A glutamate sits at the edge of a greasy patch of leucine, methionine and isoleucine, with several arginines farther out. This is the site an antibody Fv faces on ubiquitin-40S ribosomal protein S31 from Anaeramoeba flamelloides. Every structure and binding effect here is a computed estimate that experiments would have to confirm.

The target: MKIYIITERARTITLEVADSTEIMHIKLQIMINEGTPIELQKIVFNEEELEENRTLKSYNIVNESTLYLFRLERQVGEADMTDERKVFETFENL

The starting antibody, numbered sequentially along each chain: VH: QVQLQQSGPELVRPGVSVKISCKGSGYILKYELTHWVKQSHAESLEWIGVISDTYGLPNYNQKFKDKATMTVDISSSTAYLELARLTSEDSAIYYCARRLYGTNTLGYWGQGTLVTVSS VL: DIVMTQTPKFLLVSAGDKVTITCKASQSIDDDLTWYQQKPGQSPKLLIYYASTRYAGVPDRFTGSGYGTDFTFTISTVQAEDLAVYFCQQDYDIPLTFGGGTKVEIK

Predicted complex (target, then binder):
Amino acid sequence: MKIYIITERARTITLEVADSTEIMHIKLQIMINEGTPIELQKIVFNEEELEENRTLKSYNIVNESTLYLFRLERQVGEADMTDERKVFETFENL
Amino acid sequence: QVQLQQSGPELVRPGVSVKISCKGSGYILKYELTHWVKQSHAESLEWIGVISDTYGLPNYNQKFKDKATMTVDISSSTAYLELARLTSEDSAIYYCARRLYGTNTLGYWGQGTLVTVSS
Amino acid sequence: DIVMTQTPKFLLVSAGDKVTITCKASQSIDDDLTWYQQKPGQSPKLLIYYASTRYAGVPDRFTGSGYGTDFTFTISTVQAEDLAVYFCQQDYDIPLTFGGGTKVEIK
Repeated sequence: MKIYIITERARTITLEVADSTEIMHIKLQIMINEGTPIELQKIVFNEEELEENRTLKSYNIVNESTLYLFRLERQVGEADMTDERKVFETFENL
Repeated sequence: QVQLQQSGPELVRPGVSVKISCKGSGYILKYELTHWVKQSHAESLEWIGVISDTYGLPNYNQKFKDKATMTVDISSSTAYLELARLTSEDSAIYYCARRLYGTNTLGYWGQGTLVTVSS
Repeated sequence: DIVMTQTPKFLLVSAGDKVTITCKASQSIDDDLTWYQQKPGQSPKLLIYYASTRYAGVPDRFTGSGYGTDFTFTISTVQAEDLAVYFCQQDYDIPLTFGGGTKVEIK
């Protein structure tokens, strides 16, 4: 089925998906096609923010449905991200 | 720290295919992407495309659509670039790269794989 | 495709000189511009992203500025170890595109 993503740049992204497709997969396709980093994506359908672990079907998203993409505020100077990466390496060393 | 290890150099004849690997180590982002970049000479970098390591979803630069095939093996954290029907114009260094968290900035680069197509 | 025009192509300078490299995009890319350093025999190394944000561990002598179409990269006091090719790159839209590079040599 086809769904439409309207972005803040007023561009429309068309995705060919299944109703069993997870929201996480939609976010990945948006990042690949439009470029908004996944961590900055907020996707809304019928005024509800979509959770990554649910399917399109669970939100009653059907063929030709329109979803809205909002970009969360960019966190410049990801110094805290560098520290978080150190934490992940520590877990790997356990 | 994230490290990207690429397969070794390739010396091949025209008309064959080559498959380059890129294995990630260190920590992995929840939604990891692998980019591929061609360097034909010291001052020529070209983006080949990007692939989702999680789902194997690719997006190709149209210039490379009929030349390159990107794939992933999720279980081994390894991305692959296959180059088909090689010519001398495909002789280059090929890099894999990964983004900084929360950005599209390519902060982590493999060491590069030299592909030489002998005539 | 967004064309990135980088100038100059080549600089021969003395240690201690100021290096200035410019990059012009064929359309606005906001601040989605990255500068890389590539030393001989090495992979590209991230220096600056978002036009002006230095990556962790990058010396203060490397600076970037600009927004929209016109971007500038500066090495305030060049050192012998800065011998490299420098690239700009935009990530505003796919395909990602690079400038043609600037080879900096130290005499």

Each variant is built on the working design, the best so far, and its mutations are dropped unless it comes out ahead.

Heavy-chain N104, in CDR-H3, hydrogen-bonds to the backbone of target G35 and rests against P37. Is N104→I a poorer binder than the starting design? No, it is predicted to be equivalent. Isoleucine lies against both residues without the hydrogen bond. The pose shifts, and new light-chain salt bridges to target R9 may compensate.

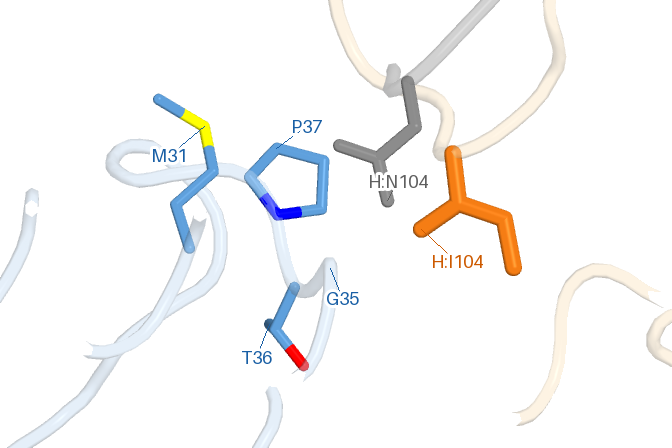
Heavy-chain N104→I near target G35 and P37, with the old side chain gray, the new one orange and target residues blue. Here and below, any dashes link polar atoms that lie close in one sampled model; the text goes by what most predictions agree on, which may be fewer bonds.

Heavy-chain R99, also in CDR-H3, lies against target M31 and forms a salt bridge with E39. Does R99→H reduce affinity? Yes, the prediction drops, and no reliable complex emerges. Shorter and mostly uncharged, histidine probably cannot sustain the bridge.

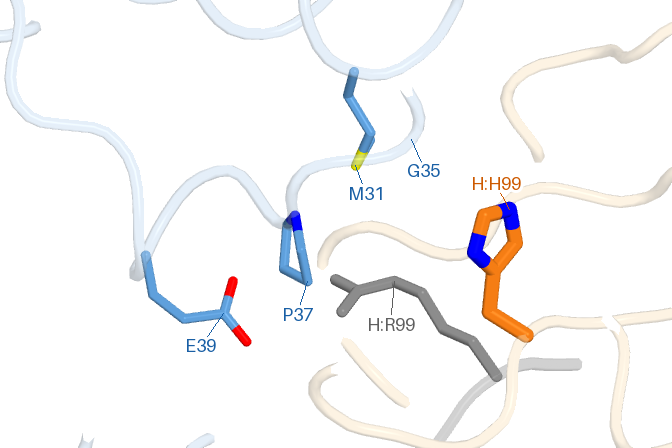
Heavy-chain R99→H beside target M31 and E39.

Heavy-chain G26, in CDR-H1, only grazes target E89. Is G26→L an improvement or a regression? Neither: predicted binding is on par. The pose moves, but the leucine finds no lasting partner, so its bulk seems to go unused.

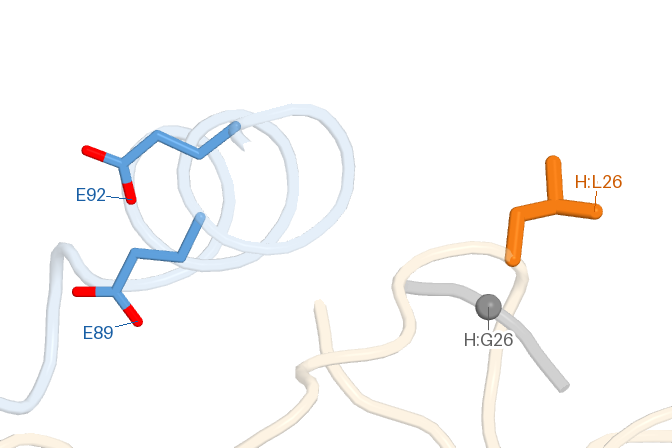
Heavy-chain G26→L near target E89 and E92.

Heavy-chain Y27 leans on target F88, R99 pairs with E39, and Y108 has no consistent contact. Is heavy-chain Y27→H + R99→K + Y108→Q a poorer binder? Yes, far poorer by prediction, with no dependable pose. Lysine keeps the charge but lacks arginine's broad hydrogen-bonding tip. That may matter, though three simultaneous mutations leave the cause open.

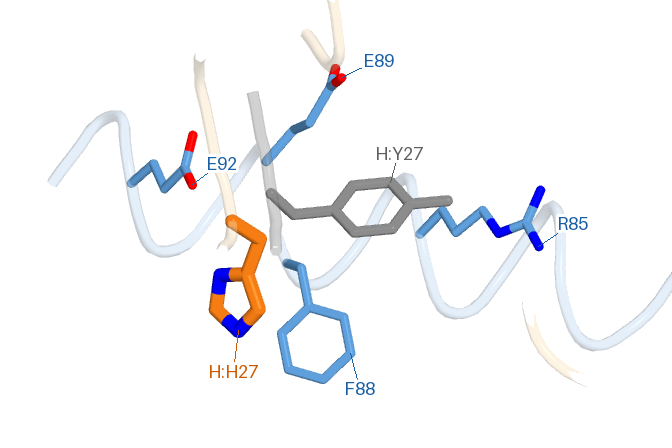
Heavy-chain Y27→H near target F88, with the variant laid onto the earlier design's pose.

Does heavy-chain Y27→Q, which removes the ring lying against target F88, reduce affinity? No, the computed affinity holds. Glutamine just brushes target V87, and in the shifted pose heavy-chain K30 meets target E89. The aromatic contact appears dispensable.

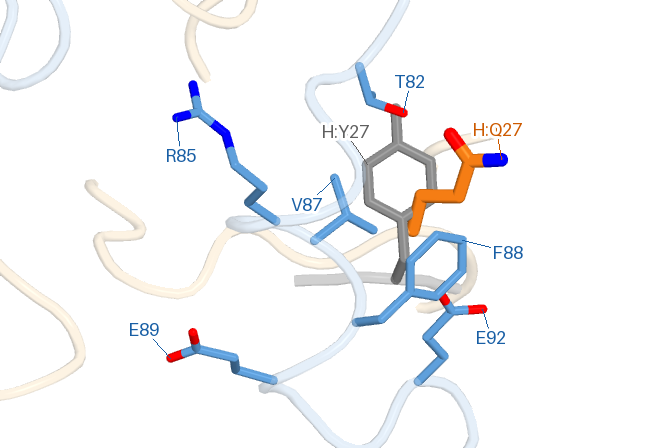
Heavy-chain Y27→Q near target V87, F88 and E89.

Light-chain D93, in CDR-L3, forms a salt bridge with target R11. Is D93→L an improvement or a regression? Neither, in the model. Leucine only skims target R11 and N33, while neighboring light-chain I94 settles against target I32. This bridge may be worth little, or the rearranged contacts may cover its loss.

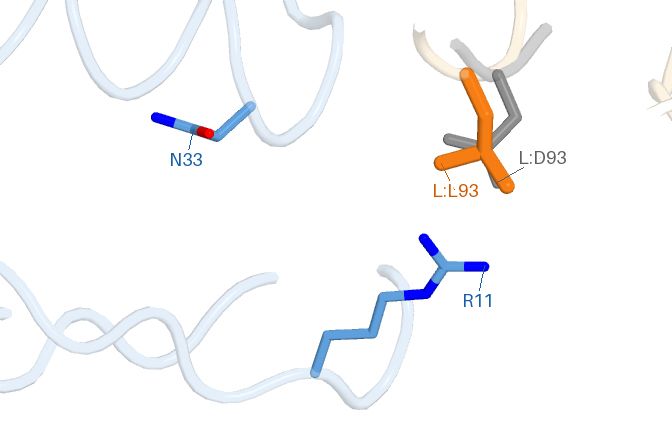
Light-chain D93→L beside target R11 and N33.

The backbone of heavy-chain G102 hydrogen-bonds to target E39. Light-chain T53 grazes target V76 and G77, and light-chain I94 grazes I32 and N33. Is heavy-chain G102→I + light-chain T53→L + I94→E a poorer binder? Yes, it is predicted to be much poorer, and its placement is uncertain. A branched side chain could crowd the loop at E39, or the new charge could sit badly near I32, but neither is tested alone.

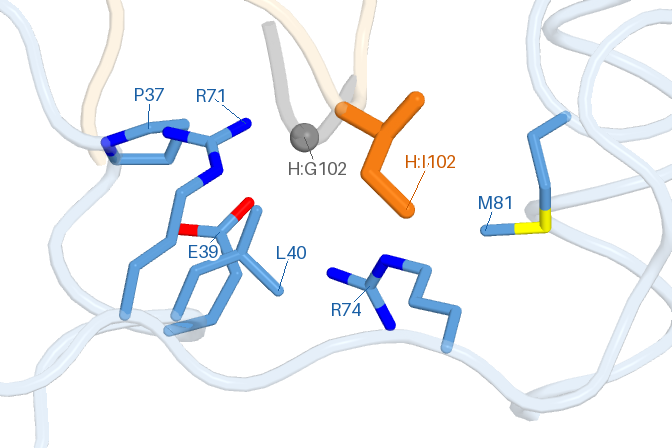
Heavy-chain G102→I near target P37, E39 and L40.

Heavy-chain I28, in CDR-H1, has no regular partner on the target. Does I28→T reduce affinity? No, the estimate is about the same. Threonine makes only glancing contact with target F88, which suggests a tolerant position at the rim.

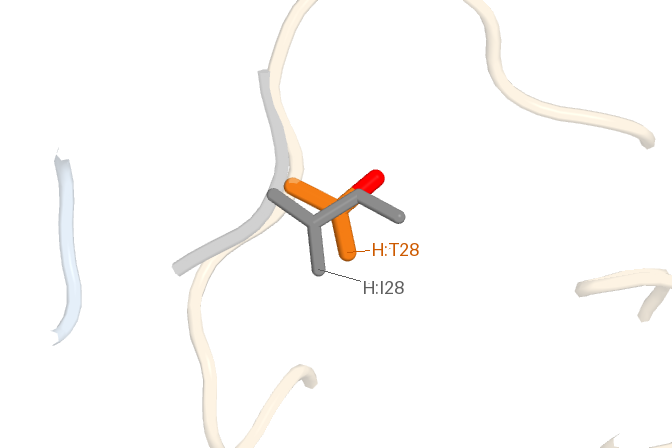
Heavy-chain I28→T, with no target residue close enough to draw.

Heavy-chain Y101, in CDR-H3, rests on target E39 and M81. Is Y101→M an improvement or a regression? Neither; its modelled binding is level with the working design. Methionine still covers E39 and reaches target D83, so a flexible hydrophobic side chain can apparently stand in for the ring.

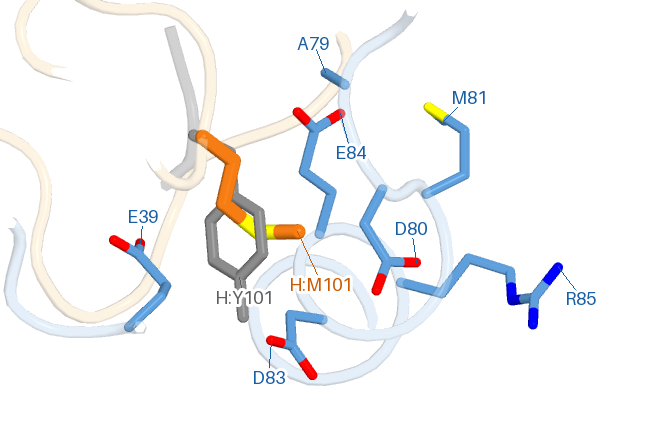
Heavy-chain Y101→M near target E39, M81 and D83.

Heavy-chain P58, in CDR-H2, makes no sustained contact with the target. Is P58→S a poorer binder? No, it is predicted to be a far better one, and it becomes the working design. Serine itself hardly reaches target I32, but neighboring heavy-chain L57 now presses against target L28 and I32. Removing proline's backbone constraint plausibly lets the loop lay that leucine on the hydrophobic face of the helix.

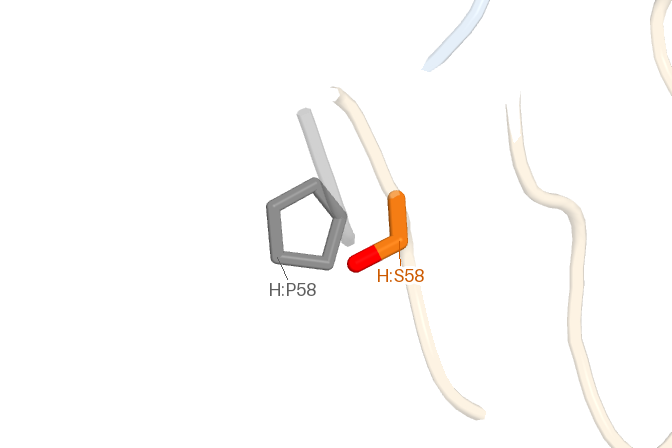
Heavy-chain P58→S, with no target residue near enough to show.

Heavy-chain L29, in CDR-H1, lightly touches target V87. Does L29→P reduce affinity? No, predicted affinity stays about where it was. Proline holds no contact with the target, and there was probably little to lose.

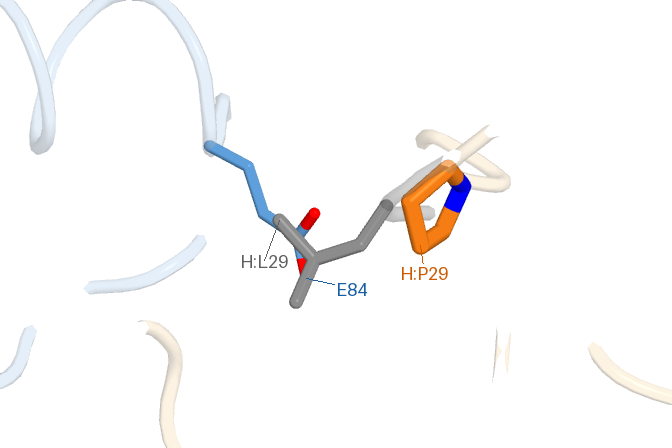
Heavy-chain L29→P near target E84, with the old binder laid onto the new pose.

Heavy-chain S52, in CDR-H2, grazes target I32. Is S52→D an improvement or a regression? A predicted improvement, and it joins the working design. Aspartate only brushes target L28 and I32. Heavy-chain I28 gains target F91 and light-chain Y50 gains V76, while heavy-chain L57 and N59 stop packing against I32. These trades do not clearly explain the gain.

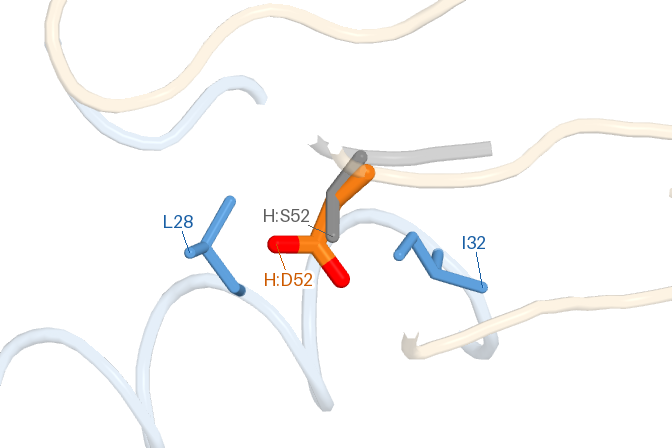
Heavy-chain S52→D beside target L28 and I32.

Heavy-chain Y55 now hydrogen-bonds to target E22 and covers H25 and L28. Heavy-chain R99 still holds target M31 and E39, and light-chain I94 meets N33. Is heavy-chain Y55→Q + R99→H + light-chain I94→T a poorer binder? Yes, much poorer in the prediction, with no trustworthy pose. R99→H already hurt on its own, making it a likely contributor, though the others may add to the damage.

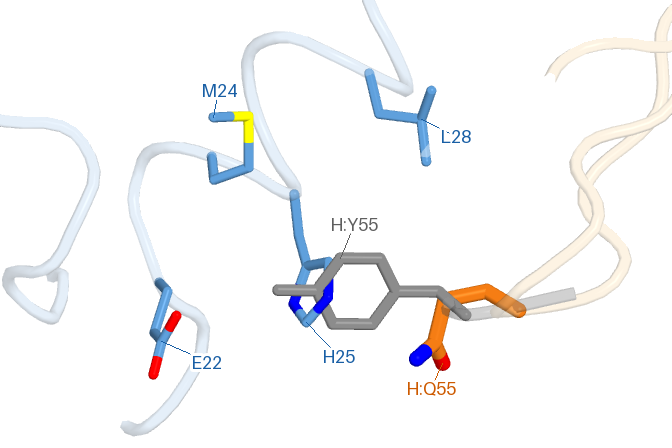
Heavy-chain Y55→Q near target E22, H25 and L28.

Besides Y55 on the target helix, the heavy chain has Y101 against target E39 and E84, and N104 bonded to the G35 backbone. Does heavy-chain Y55→E + Y101→K + N104→D reduce affinity? Yes, the computed loss is large. In a shifted pose, E55 hydrogen-bonds to target H25 instead of E22, K101 scarcely reaches E39, and D104 loses the backbone bond. Heavy-chain R99 also slips off M31. Three new charges may be costly to bury, but none can be singled out.

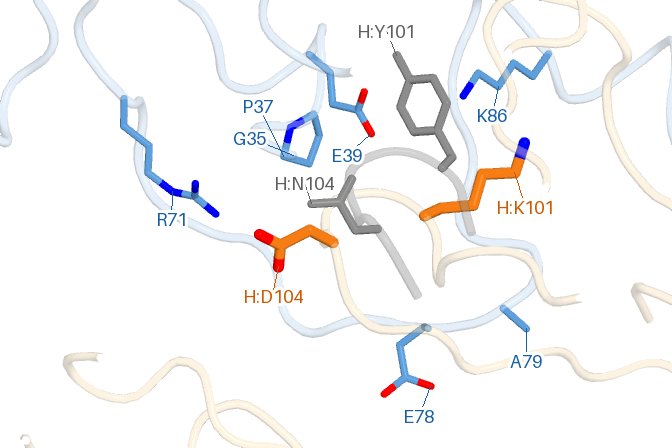
Heavy-chain Y101→K + N104→D near target G35, P37 and E39.

Heavy-chain R99→L puts a purely hydrophobic side chain where arginine spans target M31 and E39. Is it an improvement or a regression? A large predicted regression. The salt bridge is gone, and leucine makes only faint contact with M31. As with histidine, the likely shortfall is both reach and charge.

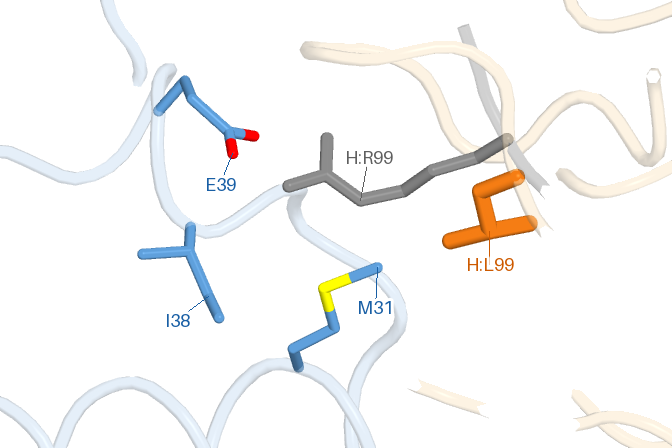
Heavy-chain R99→L near target M31, I38 and E39.

Heavy-chain N104 contacts target G35 and P37, light-chain D91 has no stable partner, and light-chain I94 sits against target N33. Is heavy-chain N104→Q + light-chain D91→T + I94→L a poorer binder? No, it is predicted to be better, and all three mutations are kept. Q104 preserves the hydrogen bond to G35, and T91 stays clear of the target. L94 nestles against target E34 and G35 and makes a backbone-to-backbone hydrogen bond with E34, while heavy-chain L57 regains I32. A closer fit around the end of the helix could explain the gain, but the credit belongs to the set.

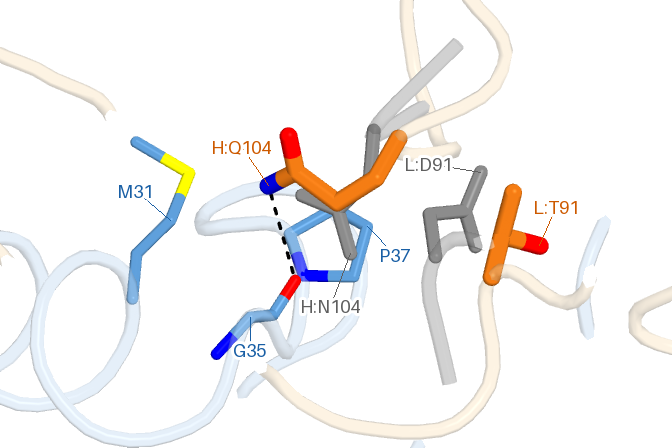
Heavy-chain N104→Q + light-chain D91→T, with target M31, G35 and P37.

That variant is the best overall, with a confidently modelled interface and far better predicted binding than the start. It carries heavy-chain S52→D + P58→S + N104→Q and light-chain D91→T + I94→L.

The final design: VH: QVQLQQSGPELVRPGVSVKISCKGSGYILKYELTHWVKQSHAESLEWIGVIDDTYGLSNYNQKFKDKATMTVDISSSTAYLELARLTSEDSAIYYCARRLYGTQTLGYWGQGTLVTVSS VL: DIVMTQTPKFLLVSAGDKVTITCKASQSIDDDLTWYQQKPGQSPKLLIYYASTRYAGVPDRFTGSGYGTDFTFTISTVQAEDLAVYFCQQTYDLPLTFGGGTKVEIK

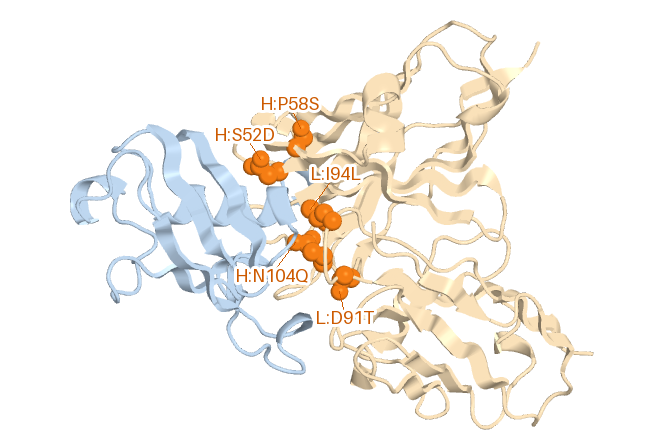
The whole final complex, with the target pale blue, the binder pale orange and side chains that differ from the start as orange spheres.

So what does this target want? The predictions favor arginine at heavy-chain 99, long enough to cross target M31 and charged to pair with E39, with G102 adding a backbone hydrogen bond. They also favor hydrophobic cover for the target helix from H25 to I32, supplied by heavy-chain L33, Y55 and L57, with serine at 58 and aspartate at 52 alongside. Target E34 and G35 offer backbone hydrogen bonds, met by light-chain L94 and heavy-chain Q104, a pair tested only together with light-chain T91.

Light-chain D31, D32 and D93 complement the target's arginines, although D93 can go at no predicted cost. Heavy-chain 26 to 29 tolerate the single mutations tried, and methionine serves at 101. The predictions argue against replacing heavy-chain R99 or restoring proline at 58. More tentatively, since the evidence comes from combinations, they discourage bulk at heavy-chain 102 and loading 55, 101 and 104 with charge.